The starting design is a helical minibinder of 63 residues that lays its first helix against a largely helical face of its target, a bacterial DUF3303 domain-containing protein.

Target sequence: MKFMLSWRLHQEKRQAALKGFSEMTAADDAADMGDNIRLIGRWHDVAGGTGVAIFESDDAIAISKWALNWIPVLDAVVTPVLDDEETRALGKTRS

Starting binder sequence: MNKYTNVARFYAYAFGLTEIAEDDEVVEEMAEYVEELREKYGSDENVGTLVMEFKELYKARNQ

Co-folded model of the target and the binder:
């Protein structure tokens, strides 16, 4: 299943978080997320201190543990989402 | 270099542990701690939690 994590960094944490993120690679992201979360894509609103990450997981506990690592420095919302193909398939079943 | 080195540094910066994050030898120690515990207990061990635990052990050792 696919999810969107939307975050807002606490104001005082924005510059430190950007500095810490600057050296992260895809392999580092995978190490942080563990085996049960796969990052699909991530977009940063640097000026606003916010962003979204699209990821895949079947494990709500793993998602929650990963988000809990970060809540001391940001506010996060996790929302289930569908891609275009999944949404089209759902729409075809509703006639 | 350990696969958790950059992740651990990232958490240390984000949590305001700049003194630790900017000392490469301490970061490597911290990354080894994270690696050891995640290998022993699996991916259920949160990296951020382990970084904060390492901070307390480091403080106690360097009193």
């Amino acid at each position: 299943m696919k999810f969107m994590l939307s975050w807002r960094l606490h104001q005082e944490k924005r510059q430190a978080a950007l500095k810490g993120f600057s050296e992260m690679t895809a392999a580092d992201d995978a190490a942080d997320m563990g085996d049960n979360i796969r990052l699909i894509g991530r977009w940063h609103d640097v000026a606003g201190g916010t962003g979204v990450a699209i990821f895949e997981s079947d494990d709500a506990i793993a998602i929650s543990k990963w988000a809990l690592n970060w809540i001391p420095v940001l506010d996060a919302v996790v929302t289930p989402v569908l891609d275009d193909e999944e949404t089209r398939a759902l729409g075809k079943t509703r006639s | 270099m350990n696969k958790y080195t950059n992740v651990a540094r990232f958490y240390a910066y984000a949590f305001g542990l700049t003194e630790i994050a900017e000392d490469d030898e301490v970061v490597e120690e911290m990354a080894e701690y994270v690696e050891e515990l995640r290998e022993k207990y699996g991916s259920d061990e949160n990296v951020g939690t382990l970084v904060m635990e390492f901070k307390e052990l480091y403080k106690a050792r360097n009193q």

Along that helix, the binder's Val7, Phe10, Ala14 and Phe15 cover a nonpolar patch that includes target Met24, Trp70 and Val73, while binder Asn6 and Tyr11 hydrogen-bond to target Asp28 and Asp32, respectively. The binder's third helix and the following loop add polar contacts. All structures here are computed, and every effect on binding is a judgment drawn from a modelled interface, with nothing measured. Each variant changes the binder and is compared with the template, the best design up to that point.

Q: In the first helix, binder Tyr13 rests against target Lys19 and Gly20. What does aspartate in place of Tyr13 do?

A: It is predicted to impair binding, and the variant cannot be placed reliably on the target. Losing the ring's surface may matter, as may bringing a negative charge near target Glu23.

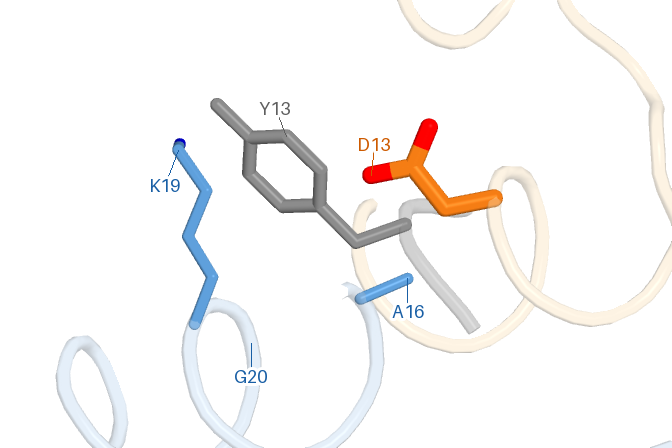
Aspartate (orange) in place of binder Tyr13 (gray), with target Ala16, Lys19 and Gly20 in blue. In every panel, a dashed line is a polar contact in that particular model; some don't hold up in repeat predictions, and the text doesn't count them.

Q: Binder Glu22, in the second helix, only grazes target Lys19. How does tryptophan in place of Glu22 fare?

A: The variant is predicted to bind far more weakly, with no dependable bound arrangement. So light a contact does not explain this, though a bulky ring replacing a charge might disturb the binder itself.

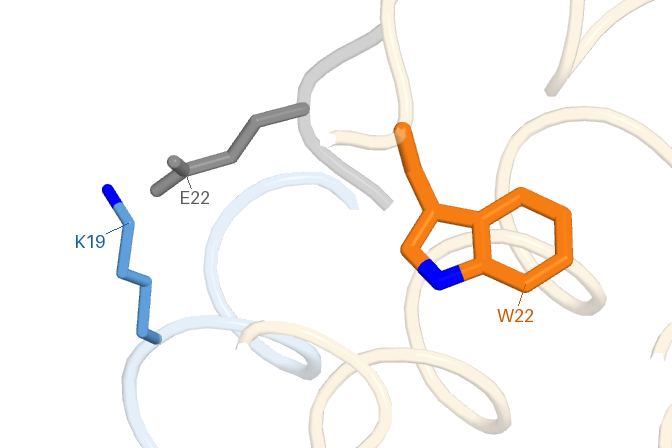
Tryptophan in place of binder Glu22, overlaid on the template's pose, with target Lys19.

Q: Binder Tyr11 hydrogen-bonds to target Asp32 and Trp70. In the binder's loop, Ser43 brushes target Gly34 and Asn36, and Asn46 hydrogen-bonds to target Asn69. What follows from alanine in place of Tyr11, glutamine in place of Ser43 and leucine in place of Asn46?

A: Together they are predicted to diminish binding, leaving the binder's position uncertain. Lost hydrogen bonds are a plausible cause, but no single change can be blamed.

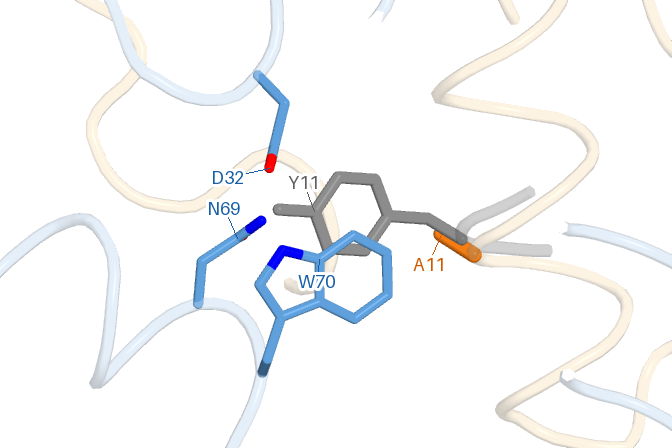
Alanine in place of binder Tyr11, with target Asp32, Asn69 and Trp70.

Q: Besides making its hydrogen bonds, binder Tyr11 lies against target Asp32, Asn69 and Trp70. What happens with phenylalanine in place of Tyr11?

A: This is predicted to impair binding severely, and no trustworthy complex emerges. Phenylalanine lacks only the hydroxyl, which suggests that target Asp32 and Trp70 need a polar partner here as well as a ring.

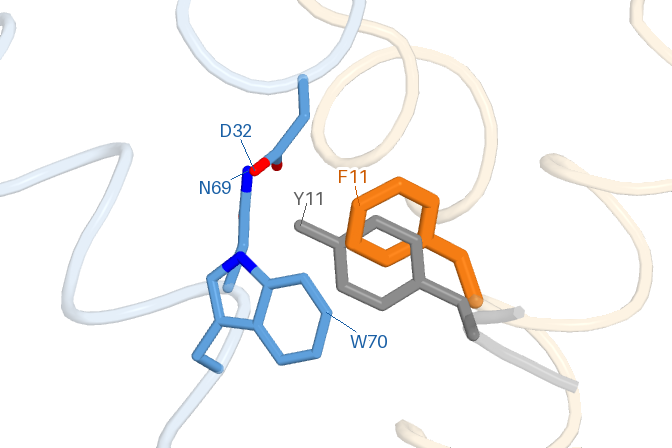
Phenylalanine in place of binder Tyr11, with target Asp32, Asn69 and Trp70.

Q: What about arginine in place of Tyr13, the binder residue leaning on target Lys19 and Gly20?

A: The variant is predicted to bind more tightly and becomes the template. Arg13 forms a salt bridge with target Glu23, the likely source of the gain, which also fits the poorer result with aspartate. Elsewhere, binder Ser43 gains a hydrogen bond to the backbone of target Asp35, while binder Asn6 loses its bond to the backbone of target Glu23.

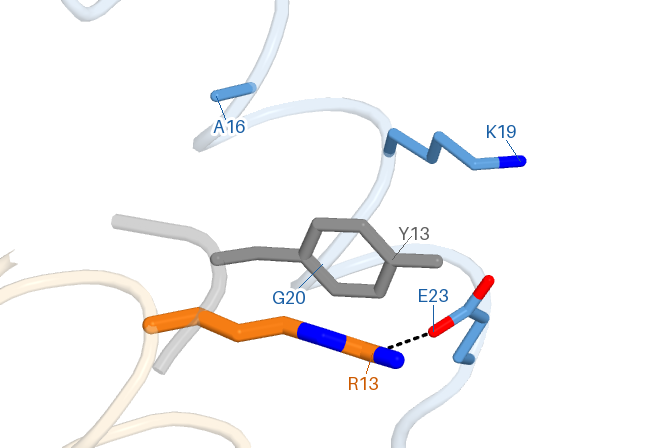
Arginine in place of binder Tyr13, with target Ala16, Lys19, Gly20 and Glu23.

Q: In this template, binder Tyr11 hydrogen-bonds to target Asp32 and touches target Trp70. How does phenylalanine in place of Tyr11 fare here?

A: Again the variant is predicted to bind much more weakly, without a reliable placement. The new salt bridge apparently cannot make up for the hydroxyl's bond to target Asp32.

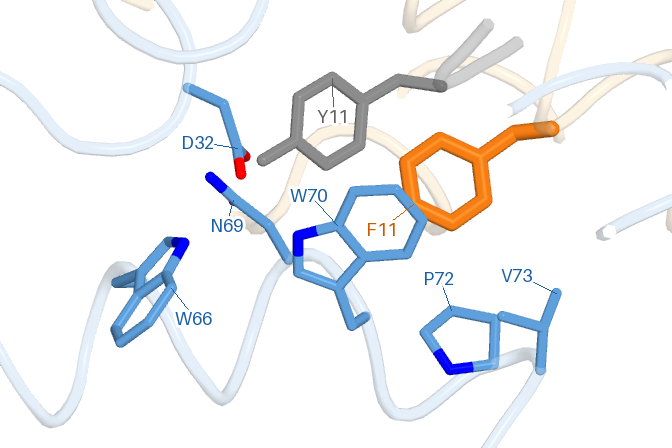
Phenylalanine in place of binder Tyr11, with target residues including Asp32, Trp66 and Trp70.

Q: Binder Phe15 contacts target Asn69 and Pro72. Binder Arg38, in the third helix, hydrogen-bonds to the target backbone at Ala31 and Asp32, as binder Ser43 does at Asp35. What comes of glutamine in place of Phe15, glutamine in place of Arg38 and alanine in place of Ser43?

A: The combination is predicted to diminish binding greatly, and the new contacts are uncertain. It removes a ring and the groups that bond to the target backbone, and any of these losses could be responsible.

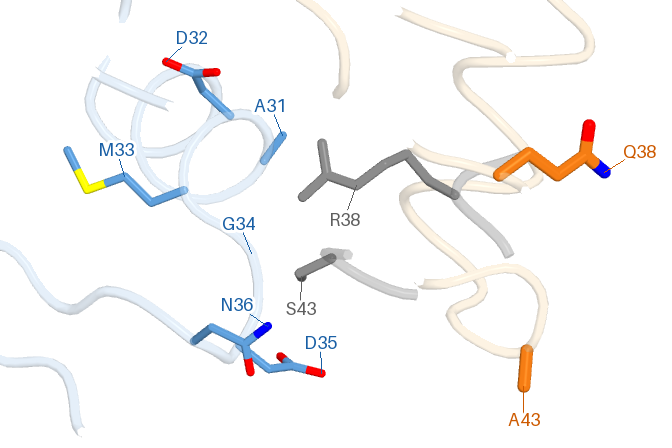
Alanine in place of binder Ser43 and glutamine in place of Arg38, overlaid on the template's pose, with target Ala31 through Asn36.

Q: Binder Phe10 sits among target Gly20, Met24 and Trp70. What is the effect of lysine in place of Phe10?

A: The variant is predicted to bind far more weakly and finds no convincing position. This nonpolar surface probably suits a broad ring, whereas lysine would bury a charge there.

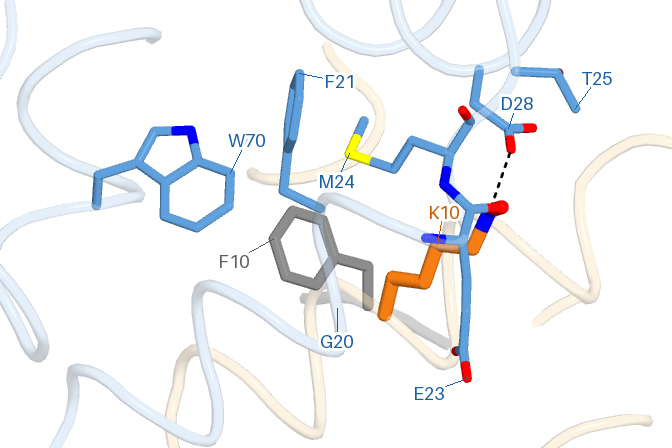
Lysine in place of binder Phe10, with target residues including Gly20, Phe21, Met24 and Trp70.

Q: The binder's loop residue Asn46 now touches target Trp66. What does glutamine in place of Asn46 do?

A: It is predicted to improve binding and joins Arg13 in the template. Gln46 contacts both Lys65 and Trp66 of the target, so its extra methylene plausibly adds reach while keeping the amide. The gain comes even though binder Asp44 now sits near the like charge of target Asp59.

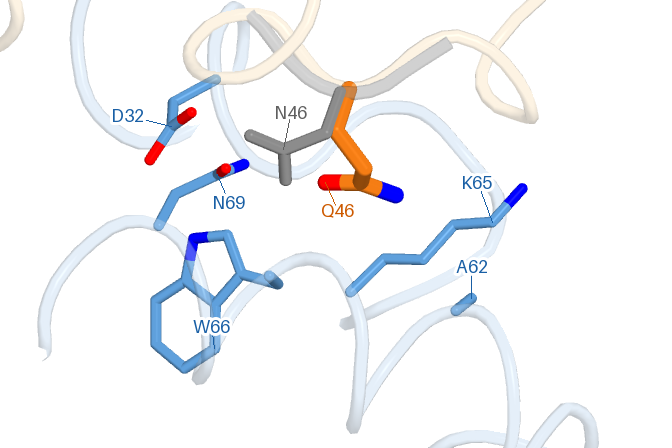
Glutamine in place of binder Asn46, with target residues including Lys65, Trp66 and Asn69.

Q: Binder Ala14, in the first helix, meets target Trp70. What happens with leucine in place of Ala14?

A: The change is predicted to diminish binding. Leucine reaches target Ala16, Ala17, Trp70 and Val73, and its backbone hydrogen-bonds to target Lys13, but binder Ser43 loses its contact with target Asn36 and its bond to the backbone of Asp35. The larger side chain may shift the binder at a cost that outweighs the added packing.

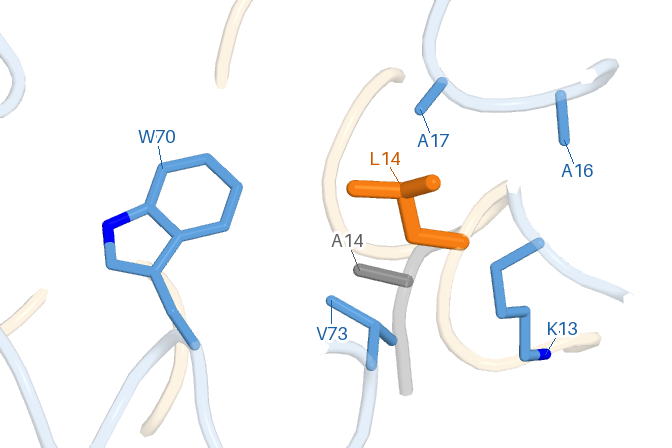
Leucine in place of binder Ala14, with target Lys13, Ala16, Ala17, Trp70 and Val73.

Q: Binder Arg13 pairs with target Glu23. How does leucine in place of Arg13 compare?

A: It is predicted to impair binding sharply, and the bound arrangement is unresolved. The likely reason is that leucine cannot form the salt bridge.

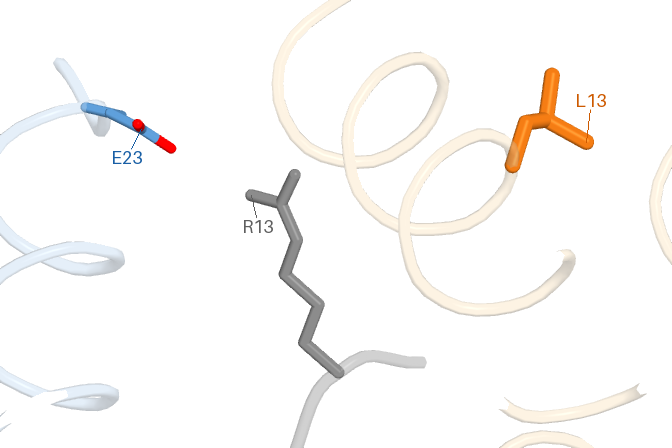
Leucine in place of binder Arg13, overlaid on the template's pose, with target Glu23.

Q: Binder Tyr4 touches target Ala31, binder Val7 meets target Met24 and Asp32, and binder Tyr11 bonds to target Asp32 and Trp70. What results from lysine in place of Tyr4, threonine in place of Val7 and aspartate in place of Tyr11?

A: This variant is predicted to bind much more weakly and has no reliable pose. The helix loses nonpolar surface, and the new aspartate may repel target Asp32, though the effects cannot be separated.

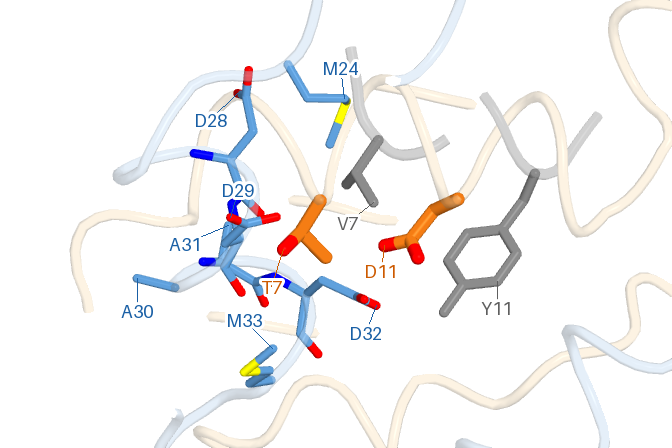
Aspartate in place of binder Tyr11 and threonine in place of Val7, overlaid on the template's pose, with target residues including Met24, Asp28 and Asp32.

Q: Binder Ser43 lies against target Gly34 and Asn36 and hydrogen-bonds to the backbone and side chain of target Asp35. What about valine in place of Ser43?

A: Valine is predicted to diminish binding greatly, with the binder's placement left in doubt. A branched side chain lacking a hydroxyl probably fits poorly against this polar target loop.

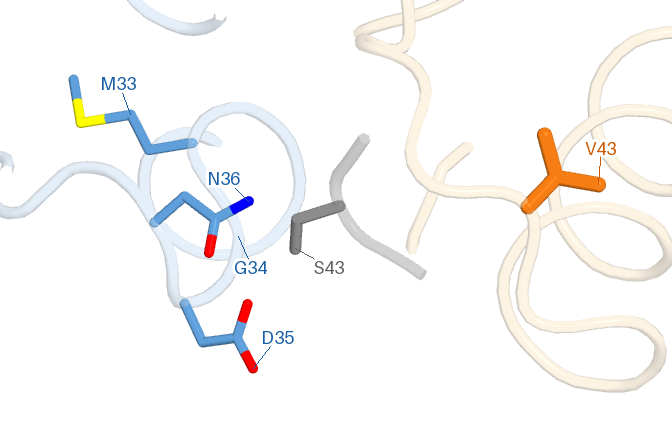
Valine in place of binder Ser43, overlaid on the template's pose, with target Met33 through Asn36.

Q: Binder Tyr58, in the fourth helix, has no consistent contact with the target. What does tryptophan in place of Tyr58 do?

A: The variant is predicted to bind more weakly. Tryptophan makes no lasting contact either, yet the interface shifts: binder Phe10, for example, trades target Phe21 for Ala17. The effect may pass through the binder's own packing, but the contacts give no clear explanation.

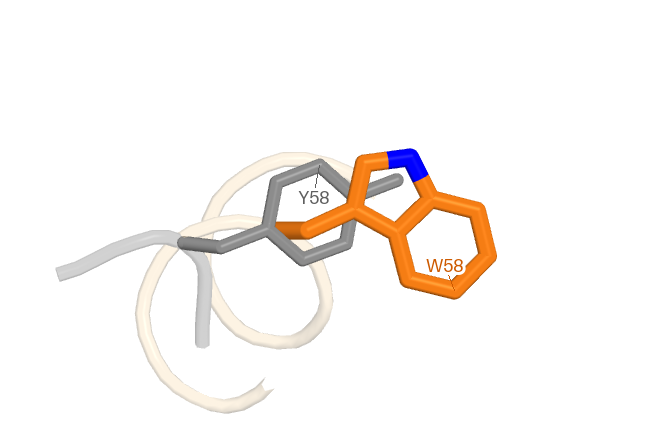
Tryptophan in place of binder Tyr58, with no target residue near enough to be drawn.

Q: Binder Ala14 touches target Trp70, and binder Phe15 touches target Asn69 and Pro72. Binder Asp44 hydrogen-bonds to target Asn36 and sits near target Asp59. What follows from valine in place of Ala14, tyrosine in place of Phe15 and glutamate in place of Asp44?

A: The set is predicted to boost binding, and all three changes enter the template. Val14 fits against target Ala17 and Val73, with a backbone hydrogen bond to target Lys13. Tyr15 touches target Val73 and hydrogen-bonds to the backbone of target Asn69, while Glu44 only skims target Lys65. Better packing, the new bonds or less repulsion from target Asp59 could each contribute. Meanwhile, binder Ser43 loses contacts with the target loop.

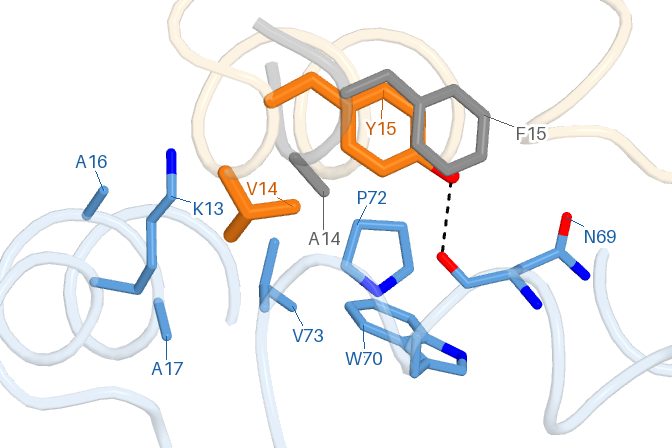
Valine in place of binder Ala14 and tyrosine in place of Phe15, with target residues including Lys13, Ala17, Asn69 and Val73.

Q: With binder Val14 nestled against target Ala17 and Val73, what happens with aspartate in place of Val14?

A: The variant is predicted to bind far more weakly. Aspartate keeps only the contact with target Val73, and the backbone bond to target Lys13 disappears. Stripping water from a carboxylate on this nonpolar patch is probably costly.

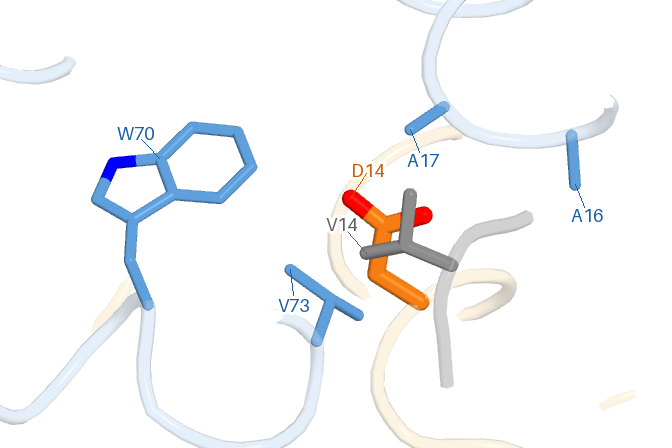
Aspartate in place of binder Val14, with target Ala16, Ala17, Trp70 and Val73.

Q: Binder Val7 sits against target Met24 and Asp32. How does tyrosine in place of Val7 fare?

A: It is predicted to impair binding severely. Tyrosine keeps those contacts, reaches target Asp28 and hydrogen-bonds to target Asp32, but binder Asn6 loses its bonds to target Glu23 and Asp28. The ring may be too large to let this part of the helix sit as before.

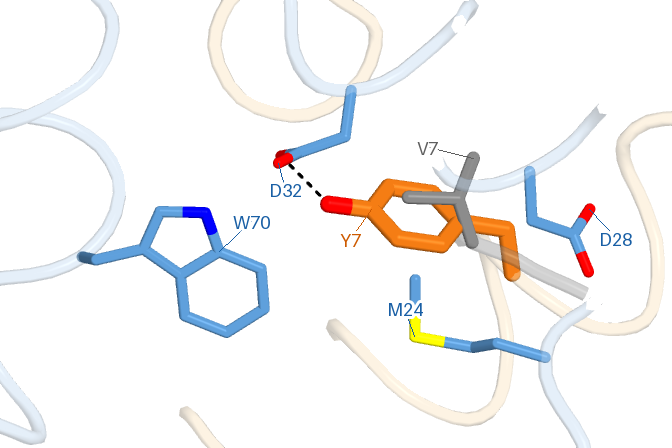
Tyrosine in place of binder Val7, with target Met24, Asp28, Asp32 and Trp70.

Q: Binder Arg13 now lies against the similarly charged target Lys19 while still pairing with target Glu23. What does valine in place of Arg13 do?

A: This change is predicted to diminish binding steeply, and no dependable complex forms in the model. The salt bridge seems to be worth more than any relief from repulsion.

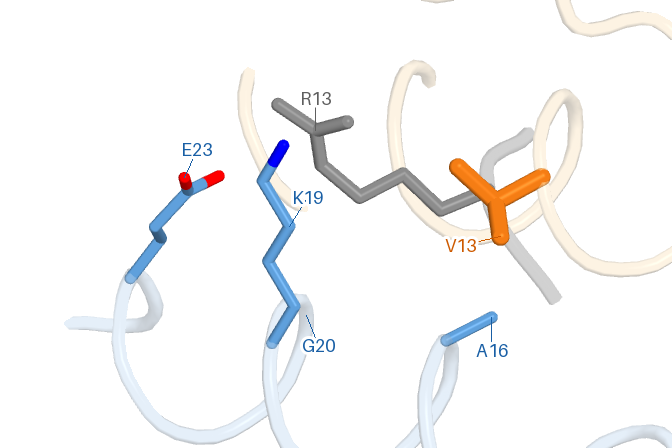
Valine in place of binder Arg13, with target Ala16, Lys19, Gly20 and Glu23.

Q: Binder Arg38 hydrogen-bonds to the backbone of target Ala31 and Asp32. What is the effect of lysine in place of Arg38?

A: The variant is predicted to bind much more weakly. Lysine has no stable hold on the target, and binder Gln46 loses contact with target Asn69. Charge alone appears insufficient, probably because arginine's broad guanidinium group can span neighboring backbone carbonyls.

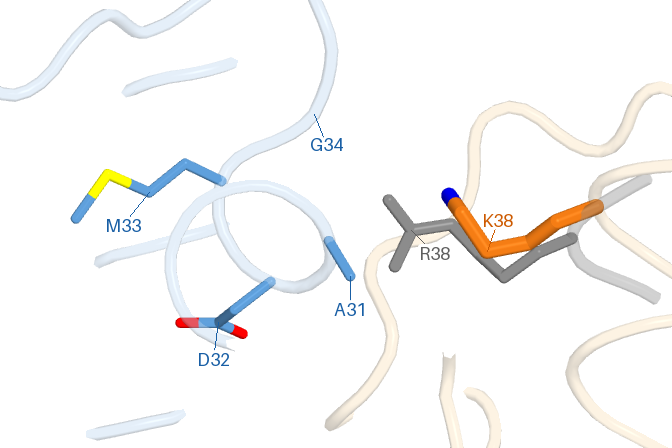
Lysine in place of binder Arg38, with target Ala31 through Gly34.

The best design overall carries arginine in place of Tyr13, valine in place of Ala14, tyrosine in place of Phe15, glutamate in place of Asp44 and glutamine in place of Asn46. It is predicted to bind far more tightly than the starting design, and its interface is modelled with confidence.

Final binder sequence: MNKYTNVARFYARVYGLTEIAEDDEVVEEMAEYVEELREKYGSEEQVGTLVMEFKELYKARNQ

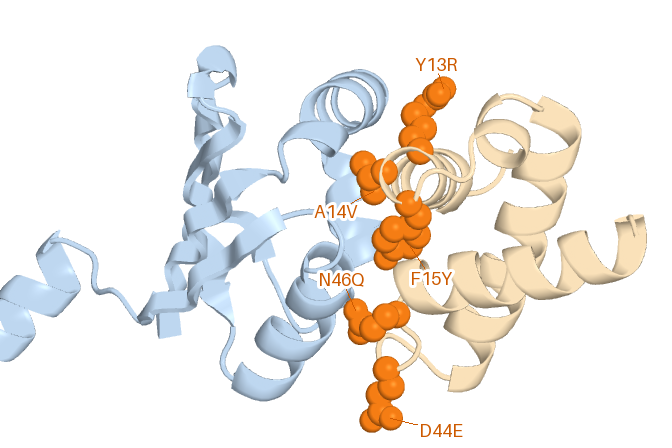
The final complex, with the target pale blue, the binder pale orange and side chains that differ from the start as orange spheres.

Against this target, the predictions favor a binder whose first helix combines a closely fitted nonpolar face with specific polar partners. That means phenylalanine at position 10 against target Met24 and Trp70, compact nonpolar residues such as valine at 7 and 14, tyrosine at 11 for target Asp32 and Trp70, and arginine at 13 for target Glu23. Beyond that helix, they favor arginine at binder position 38 for the target backbone, and glutamine at 46 beside target Lys65 and Asn69. Binder Val14, Tyr15 and Glu44 are supported as an improvement only as a group.

The predictions disfavor charge at binder positions 10 and 14, extra bulk at 7 and 14, loss of the hydroxyl at 11, acidic or aliphatic residues at 13, and lysine at 38. Serine is preferred to valine at 43, although its contacts do not persist in the final design, and tryptophan is disfavored at 22 and 58 despite their distance from the main interface.